# Fitting a minibinder to a MaoC-like domain

How does a small protein grip a surface that mixes greasy side chains, charged groups and bare backbone? Nonpolar groups need close neighbours to displace water, while polar groups that lose their water need new partners. This site, on a MaoC-like domain-containing protein from Actinomycetes, poses both problems across its helices, loops and an exposed strand edge.

Target sequence: MRLEAPTITRETLAAFAAASGDGNPVHLDPEAARAAGQPDVFAHGMLSMAWLGRLVTSAFPQARLAGLTVRFTAVTPLGAEPVFTLERVDETSVCLRGELADGTVTVVGRATLHV

Starting minibinder, 69 residues: NDDDYVVFRFKITTDDGTRYLDLLVDKETGEILGAVRYDEDGNVLRAVNPPLFNPDDAVDIEVTDADIQ

Predicted starting complex, target first:
Amino acid sequence: MRLEAPTITRETLAAFAAASGDGNPVHLDPEAARAAGQPDVFAHGMLSMAWLGRLVTSAFPQARLAGLTVRFTAVTPLGAEPVFTLERVDETSVCLRGELADGTVTVVGRATLHV
Amino acid sequence: NDDDYVVFRFKITTDDGTRYLDLLVDKETGEILGAVRYDEDGNVLRAVNPPLFNPDDAVDIEVTDADIQ
């Protein structure tokens, strides 16, 4: 199962900051992002988490979810078109992954399911 | 109940400690409808359009290695 996220734009990040209350300047101010070692602003990790959550709940009823863990592995840069995938491992587990067009993995996760 | 939204409850672990975020997301569009950020003790740090929901109905998500996000 696959979810293609919208292109990350400055407007996307400003809207998410307003809606989430996460105004960390590394996502909004290029100078702050550069001071943090990034070439420009980059997406909030929680934006990827929201897309992963949507992917899981679109694949399974919420009542079937026993647990969901995720780990960030890279930033999602400005201009990215992230793709999130869900792959069933067995009856009770699925793997989750967020990827950029160049193959960079930005987030990995695992959901466990009630049988 | 069937609602038009889902609540994701994040437990976020960083080098500085644990934080919590409730994120209200439209099931169909993925639009962020509201959020509540908490400190590690459960005190509200910031709320935007705070959702009225039963905590038992939230999707619990544990997040590690969030320091770079």
């Amino acid at each position: 199962m696959r979810l293609e996220a919208p292109t990350i734009t400055r407007e996307t990040l400003a809207a998410f900051a307003a809606a989430s209350g996460d105004g960390n300047p590394v996502h909004l101010d290029p100078e702050a992002a550069r001071a943090a070692g990034q070439p420009d602003v980059f997406a909030h990790g929680m934006l990827s988490m929201a897309w992963l959550g949507r992917l899981v709940t679109s694949a399974f009823p919420q009542a079937r979810l026993a647990g969901l863990t995720v780990r960030f592995t890279a930033v999602t840069p400005l201009g990215a078109e992230p793709v999130f995938t869900l792959e069933r491992v067995d009856e009770t587990s699925v793997c989750l992954r967020g990827e950029l067009a160049d193959g960079t993995v930005t987030v990995v996760g695992r959901a466990t399911l009630h049988v | 109940n069937d609602d038009d939204y889902v609540v994701f409850r994040f437990k976020i672990t960083t080098d500085d400690g644990t934080r919590y975020l409730d994120l209200l997301v439209d099931k169909e569009t993925g639009e962020i409808l509201g959020a509540v950020r908490y400190d590690e003790d459960g005190n509200v740090l910031r709320a935007v359009n705070p959702p009225l929901f039963n905590p038992d109905d939230a999707v619990d998500i544990e997040v590690t290695d969030a320091d770079i996000q």

The binder lays its sheet against the target's helices and pairs its fifth strand with the target's strand edge. Every structure and every shift in binding here is computed, and none is measured. Each trial changes binder residues in the parent, the best design so far, and is judged against it.

## The binder's ends and the face of its sheet

Leucine in place of Ile68: good idea or bad idea for binding? Good idea; predicted affinity rises, and this becomes the parent. In the binder's tail, isoleucine rests on the target's Ala74, whereas leucine meets its Phe42 and Val75. Moving the branch farther from the backbone probably lets the same nonpolar bulk fit this patch better.

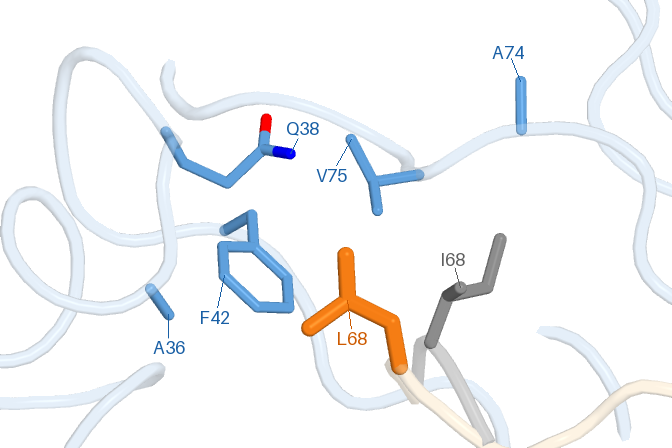
Leucine in place of Ile68 near the target's Phe42, Ala74 and Val75, with the old side chain gray, the new one orange and target residues blue. Here and below, any dashes link polar atoms that lie close in one sampled model; the text counts only contacts that most of the models share.

Would a variant with valine in place of Ile12 bind better or worse than the parent? Neither; the prediction is about the same, and the parent stays. Isoleucine in the first strand lies against the target's Met46, which the shorter valine only grazes. Close contact from this position seems to add little.

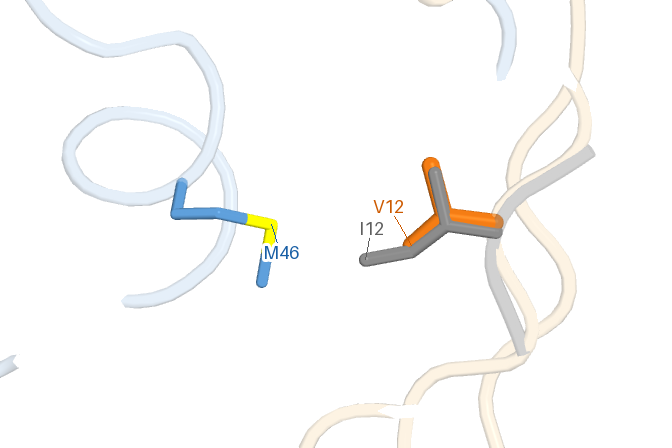
Valine in place of Ile12, beside the target's Met46.

With phenylalanine in place of Val48, how does the binder compare with the parent? It is predicted to bind far worse. Valine in the fourth strand touches the target's Ala19, and the ring reaches Ala18 too. However, the binder's Ala66 and Leu68 lose the target's Phe72 and Phe42, respectively. Extra bulk here may unsettle the fit elsewhere.

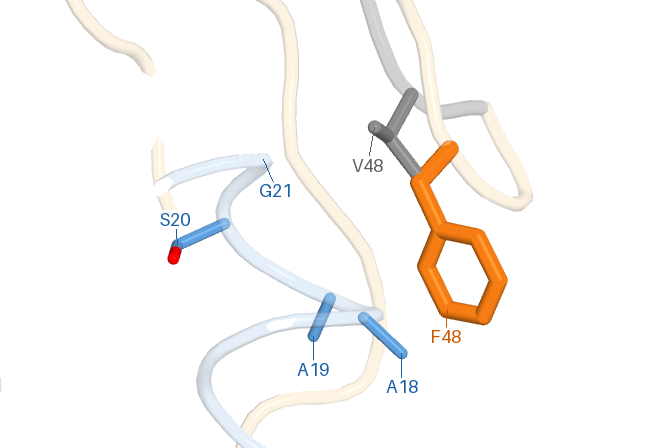
Phenylalanine in place of Val48, with the target's Ala18, Ala19, Ser20 and Gly21.

Can a variant with serine in place of Tyr5 out-bind the parent? Yes, it is predicted to, and it becomes the parent. Neither the aromatic ring nor the small polar serine keeps a contact with the target from this first-strand position, so the contacts do not explain the gain.

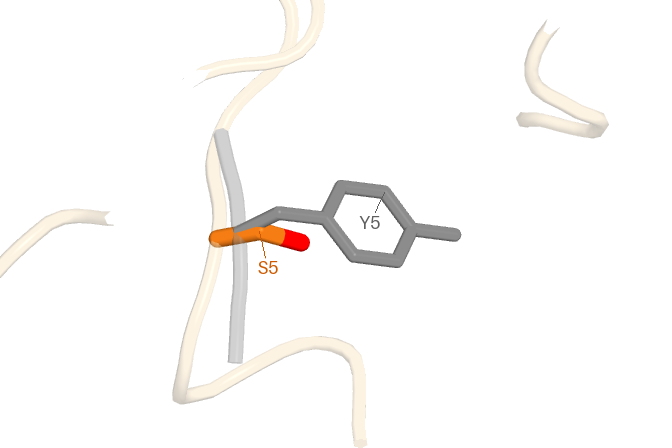
Serine in place of Tyr5, with no target residue close enough to draw.

## Across the target's helices

Should glutamine in place of Asn1, serine in place of Gly30 and isoleucine in place of Phe53 get priority? No; predicted binding falls sharply. Of these loop positions, only 30 meets the target, where serine turns a faint touch on Arg54 into a hydrogen bond. Meanwhile, the binder's Val25 loses that arginine, and its Arg37 stops pressing on the target's Asp22. Those losses may outweigh the new bond, but no single change can be blamed.

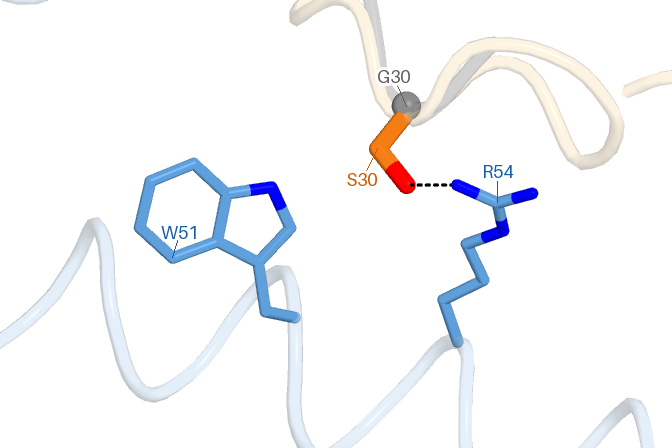
Serine in place of Gly30, near the target's Trp51 and Arg54.

Do isoleucine in place of Val25, valine in place of Ile32 and alanine in place of Ile61 weaken or strengthen the association? They strengthen it in the prediction, and all three carry forward. Position 25, in the second strand, moves from the target's Arg54 to its Ala50. Loop position 32 keeps the target's Phe16 and Ala19, and fifth-strand position 61 keeps its Leu68.

The binder's fifth strand gives up some packing, while its Val6 gains the target's Thr57 and Gln62 and its Phe8 gains the target's Val56. Redistributing nonpolar bulk may let the first strand settle closer, though the credit belongs to the set.

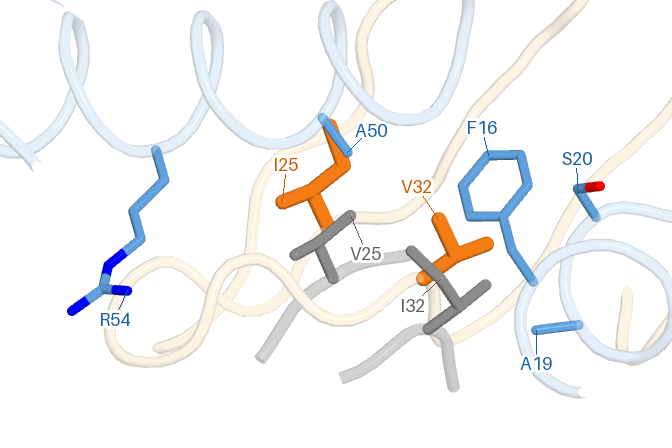
Valine in place of Ile32 and isoleucine in place of Val25, with the target's Phe16, Ala19, Ala50 and Arg54.

Tyrosine in place of Leu21, tryptophan in place of Glu28 and leucine in place of Gln69: good idea or bad? Bad idea; modelled binding drops steeply. The second-strand tyrosine keeps the target's Met46 and adds a hydrogen bond to its Ser20 backbone. Loop position 28 retains a backbone bond to the target's Arg54.

At the binder's tip, leucine still lies on the target's Gly45 and Phe72, but the hydrogen bonds to its His27, Gly45 and Ala74 vanish. The binder's Thr64 also loses its backbone pairing with that Phe72. Loss of this polar anchoring is a plausible cause, although the trial does not isolate it.

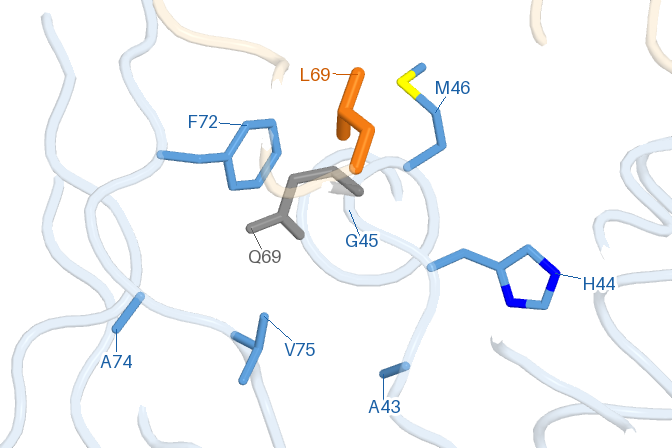
Leucine in place of Gln69, among the target's Gly45, Phe72 and Ala74.

If you order the variant with histidine in place of Phe8, should you expect better or worse binding? Far worse, by prediction. The first-strand phenylalanine nestles among the target's Gly53, Val56, Thr57 and Leu68, where glycine leaves room for a ring. The variant cannot be placed reliably on the target, so its contacts are unknown. A smaller, more polar ring probably suits this mostly nonpolar patch poorly.

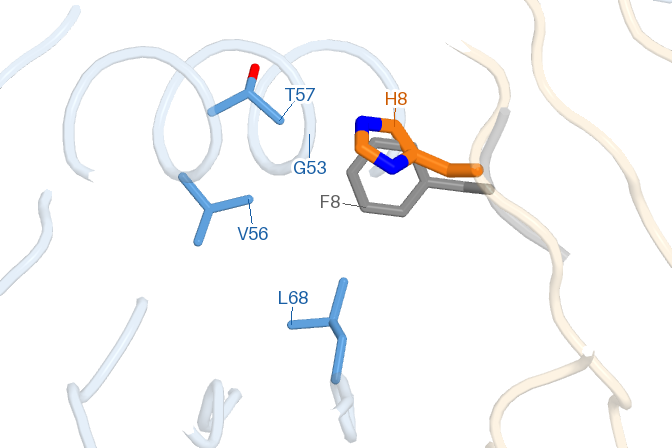
Histidine in place of Phe8, laid onto the parent's pose, with the target's Gly53, Val56, Thr57 and Leu68.

How does a binder with tryptophan in place of Phe8, alanine in place of Val32 and phenylalanine in place of Glu62 compare with the parent? Its computed binding is far worse, and its placement is again uncertain. Tryptophan may overfill the space that phenylalanine occupies, and alanine may cover the target's Phe16 and Ala19 less well. The binder's Glu62 pairs with the target's Leu68 and Val70 through backbone atoms, which phenylalanine also has. The three effects cannot be separated.

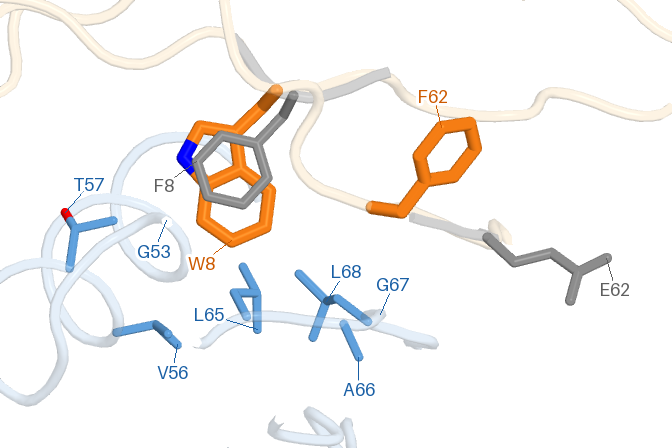
Tryptophan in place of Phe8 and phenylalanine in place of Glu62, with the target's Gly53, Val56, Thr57 and Leu68.

## Around the target's Gly21 and Ala50

Can lysine in place of Arg46 make the binder outdo its parent? No, the prediction is a tie, and the parent stays. Both side chains reach from the fourth strand to the target's Gly21. Each is long and positively charged, and this contact appears to need nothing peculiar to arginine.

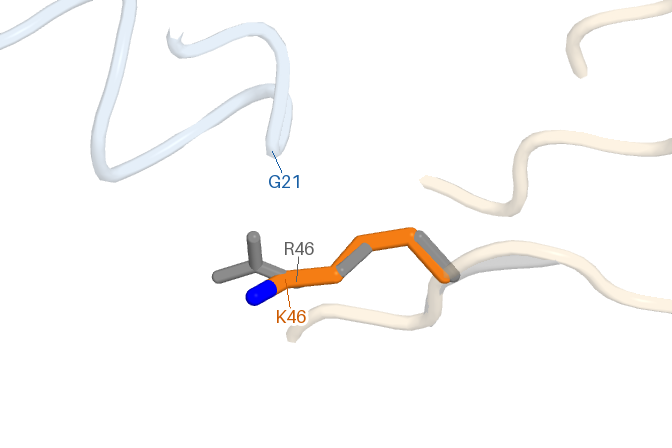
Lysine in place of Arg46, next to the target's Gly21.

Is a design with glutamate in place of Leu21, serine in place of Gly30 and lysine in place of Arg46 worth prioritizing? Yes; predicted binding rises, making this the parent. Glutamate only brushes the target's Met46, but the binder's Leu23 takes up packing there. Serine settles against the target's Trp51 and Arg54, offering surface that glycine lacks, although the binder's Thr29 loses its backbone bond to that arginine. Lysine keeps the target's Gly21.

Since lysine alone ties, the gain probably involves the other changes. Serine also appears in an earlier, far worse variant, so its value may depend on its company.

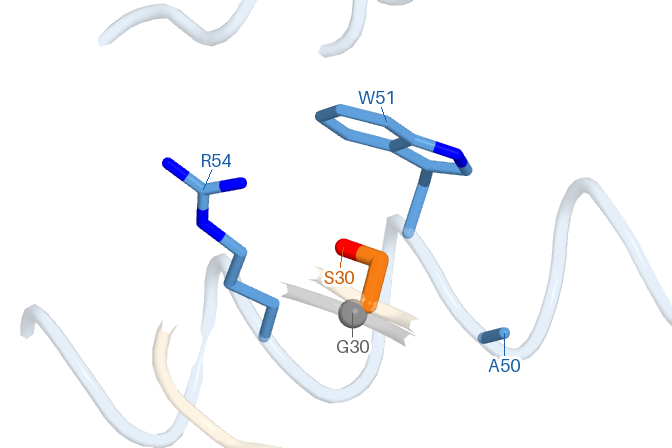
Serine in place of Gly30, with the target's Ala50, Trp51 and Arg54.

Does proline in place of Ile25 weaken or strengthen the association? It is predicted to weaken it greatly. Proline still meets the target's Ala50, but the binder's nearby Lys27 loses its contact with the target's Thr57 and its hydrogen bond to the target's Gln62. Proline restricts the backbone and lacks an amide hydrogen, so it probably distorts the second strand and the following loop.

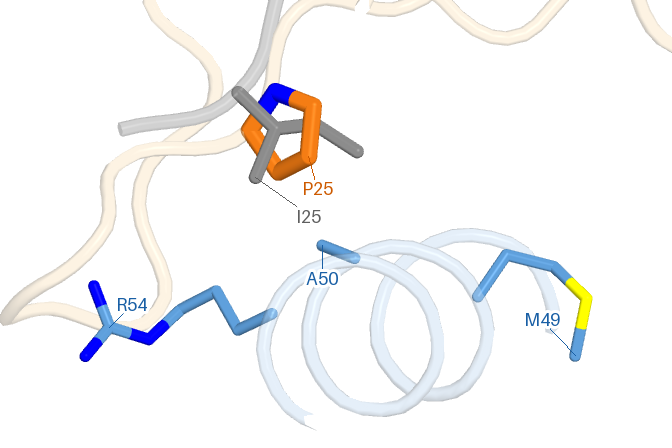
Proline in place of Ile25, near the target's Met49, Ala50 and Arg54.

## The paired strand and its surroundings

Valine in place of Asp22, lysine in place of Asp57 and proline in place of Ala66: good idea or bad? Neither, really; computed binding holds steady, and the parent stays. Position 22 has no lasting target contact either way. Loop position 57 loses its backbone bond to the target's Gln62, and proline skims the target's Arg71 and Phe72. Packing gained toward the binder's tail may offset packing lost by its Phe8, Leu23 and Ala61.

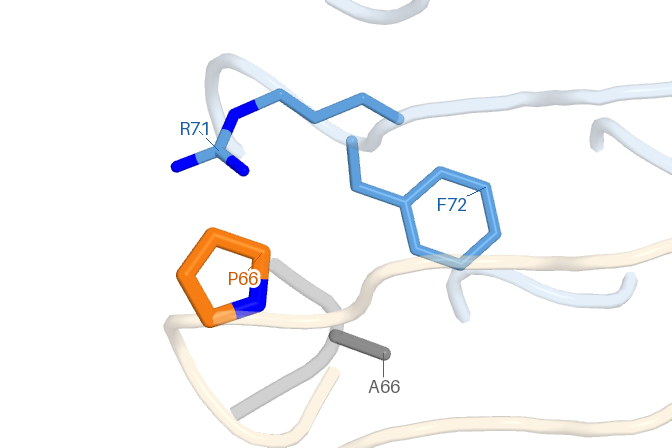
Proline in place of Ala66, beside the target's Arg71 and Phe72.

Would glutamine in place of Asn1 give a better or worse binder? Neither; it is predicted to be about the same and is not kept. Asparagine makes no stable target contact, and the longer glutamine just reaches the target's Gln62. This turns suspicion for the earlier three-change loss toward isoleucine in place of Phe53, though the parents differ and that change is not tested alone.

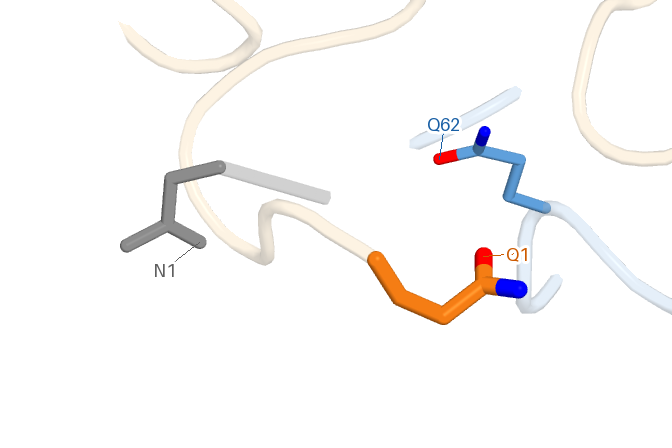
Glutamine in place of Asn1 near the target's Gln62, with the old binder laid onto the new pose.

With arginine in place of Phe10, asparagine in place of Arg37 and threonine in place of Asp65, how does binding compare? It is predicted to be far worse than the parent's. In the first strand, arginine keeps the target's Met46 but loses its Met49. Asparagine gives up a marginal third-strand contact. In the tail, threonine touches the target's Phe72 but forfeits the salt bridge to its Arg71.

The binder's Ile12 and Leu23 also come off the target's Met46. Putting charge on a greasy patch and removing a charge pair could both hurt, despite new contacts elsewhere.

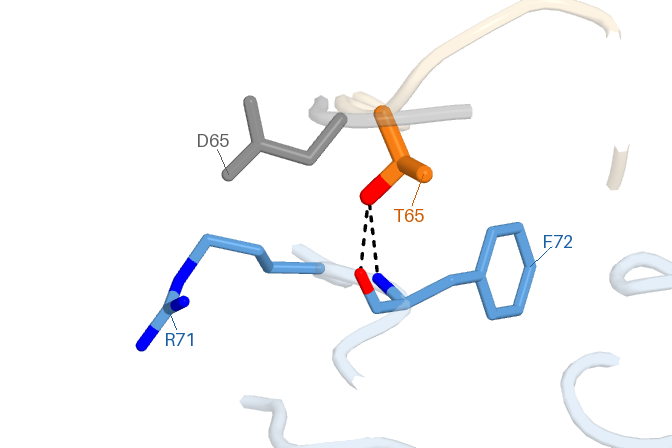
Threonine in place of Asp65, with the target's Arg71 and Phe72.

Can the variant with isoleucine in place of Val59 out-bind the parent? No, it ties in the prediction, so valine stays. Both residues are branched, nonpolar and comfortable in a strand, and both rest on the target's Leu65. The extra carbon apparently adds little.

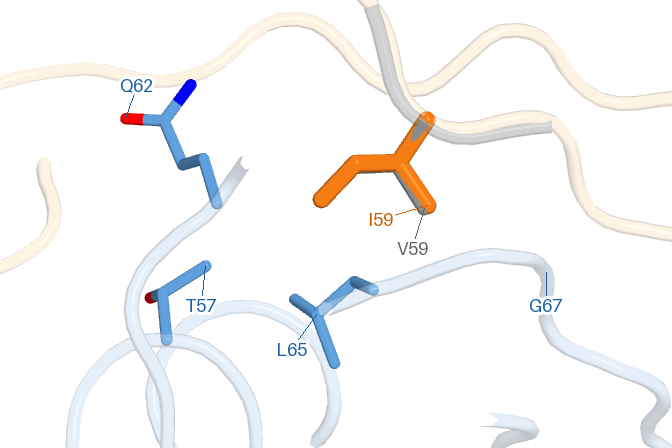
Isoleucine in place of Val59, near the target's Thr57, Gln62, Leu65 and Gly67.

## In and around the binder's first two strands

Does asparagine in place of Asp4 deserve priority? Not particularly; expected binding is unchanged, as is the parent. Neither residue holds on to the target from this loop, which fits the indifference to losing a negative charge.

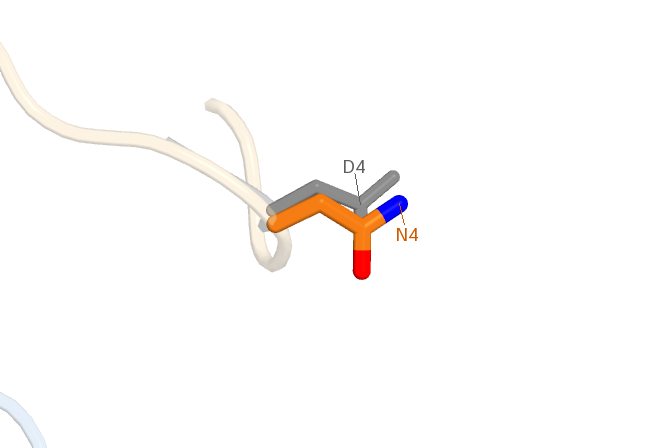
Asparagine in place of Asp4, with no target residue near enough to show.

Does valine in place of Leu23 loosen or tighten the association? It is predicted to do neither, and leucine stays. The smaller side chain still reaches the target's Met46 from the second strand. The binder's Phe8 and Ile12 lose some packing while its Val32 gains the target's Ser20, suggesting that the interface can absorb a modest trim here.

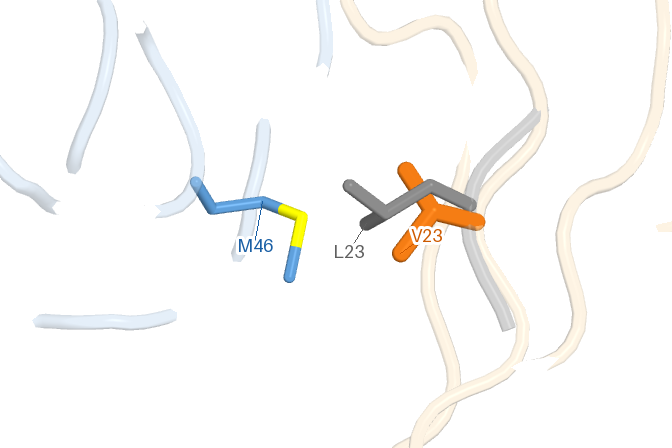
Valine in place of Leu23, beside the target's Met46.

Glutamate in place of Asp2, valine in place of Phe8 and serine in place of Val59: good idea or bad? Bad idea; predicted binding falls a long way. Position 2 loses a faint touch on the target's Gln62, and serine still meets its Leu65. Valine keeps the target's Gly53 but misses its Val56, Thr57 and Leu68.

The binder shifts, making some new contacts but losing those of its Lys27 and Glu28. The missing ring is a likely contributor, consistent with the other replacements of Phe8, though it is not isolated here.

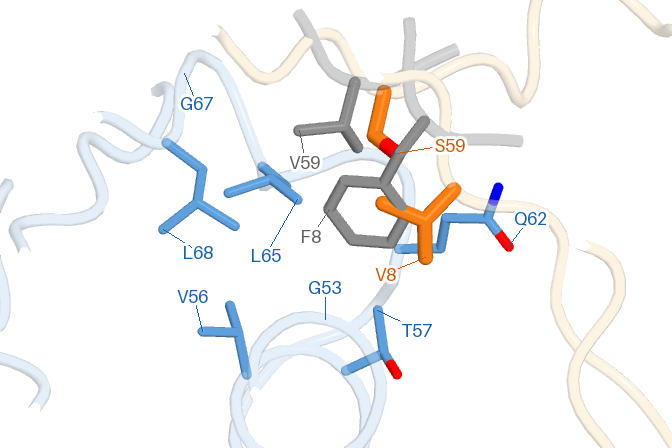
Valine in place of Phe8 and serine in place of Val59, with the target's Gly53, Val56, Thr57, Leu65 and Leu68.

## The whole interface

The best design is the parent formed in the eleventh trial. It differs from the start by carrying Ser5, Glu21, Ile25, Ser30, Val32, Lys46, Ala61 and Leu68. It is predicted to bind far better than the start, and its interface is modelled with confidence.

Final sequence: NDDDSVVFRFKITTDDGTRYEDLLIDKETSEVLGAVRYDEDGNVLKAVNPPLFNPDDAVDAEVTDADLQ

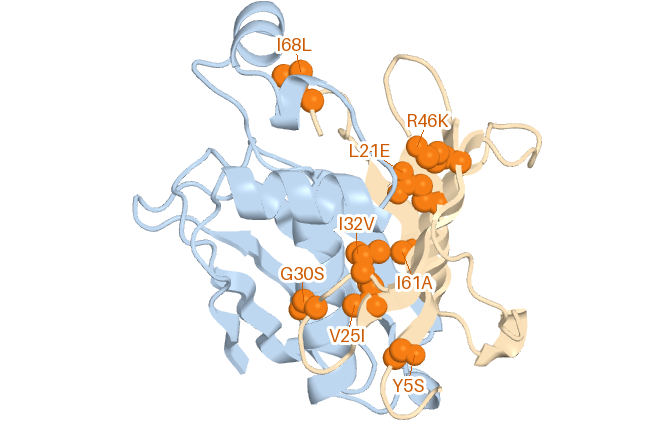
The final complex, with the target pale blue, the binder pale orange and side chains that differ from the start as orange spheres.

The predictions favor a nonpolar sheet face against the target's helices. They prefer phenylalanine at binder position 8, over the target's Gly53, Val56, Thr57 and Leu68, and probably at position 10, over its Met46 and Met49. Around these rings, modest aliphatic side chains serve at binder positions 12, 23, 25, 32, 59 and 61, with some latitude in size at 12, 23 and 59.

Along the edge, the favored design pairs the backbone of its residues 60, 62 and 64 with the target's Leu68, Val70 and Phe72. In the binder's tail, leucine is preferred to isoleucine at 68. Its Asp65, for the salt bridge, and Gln69, for hydrogen bonds, look worth keeping, although that evidence comes from combined changes.

The predictions disfavor proline at binder position 25, a bulky ring at 48 and every tested variant lacking Phe8. Less certainly, they argue against a charge at position 10 or a purely nonpolar side chain at 69. An added contact is favored only when the rest of the interface stays well seated.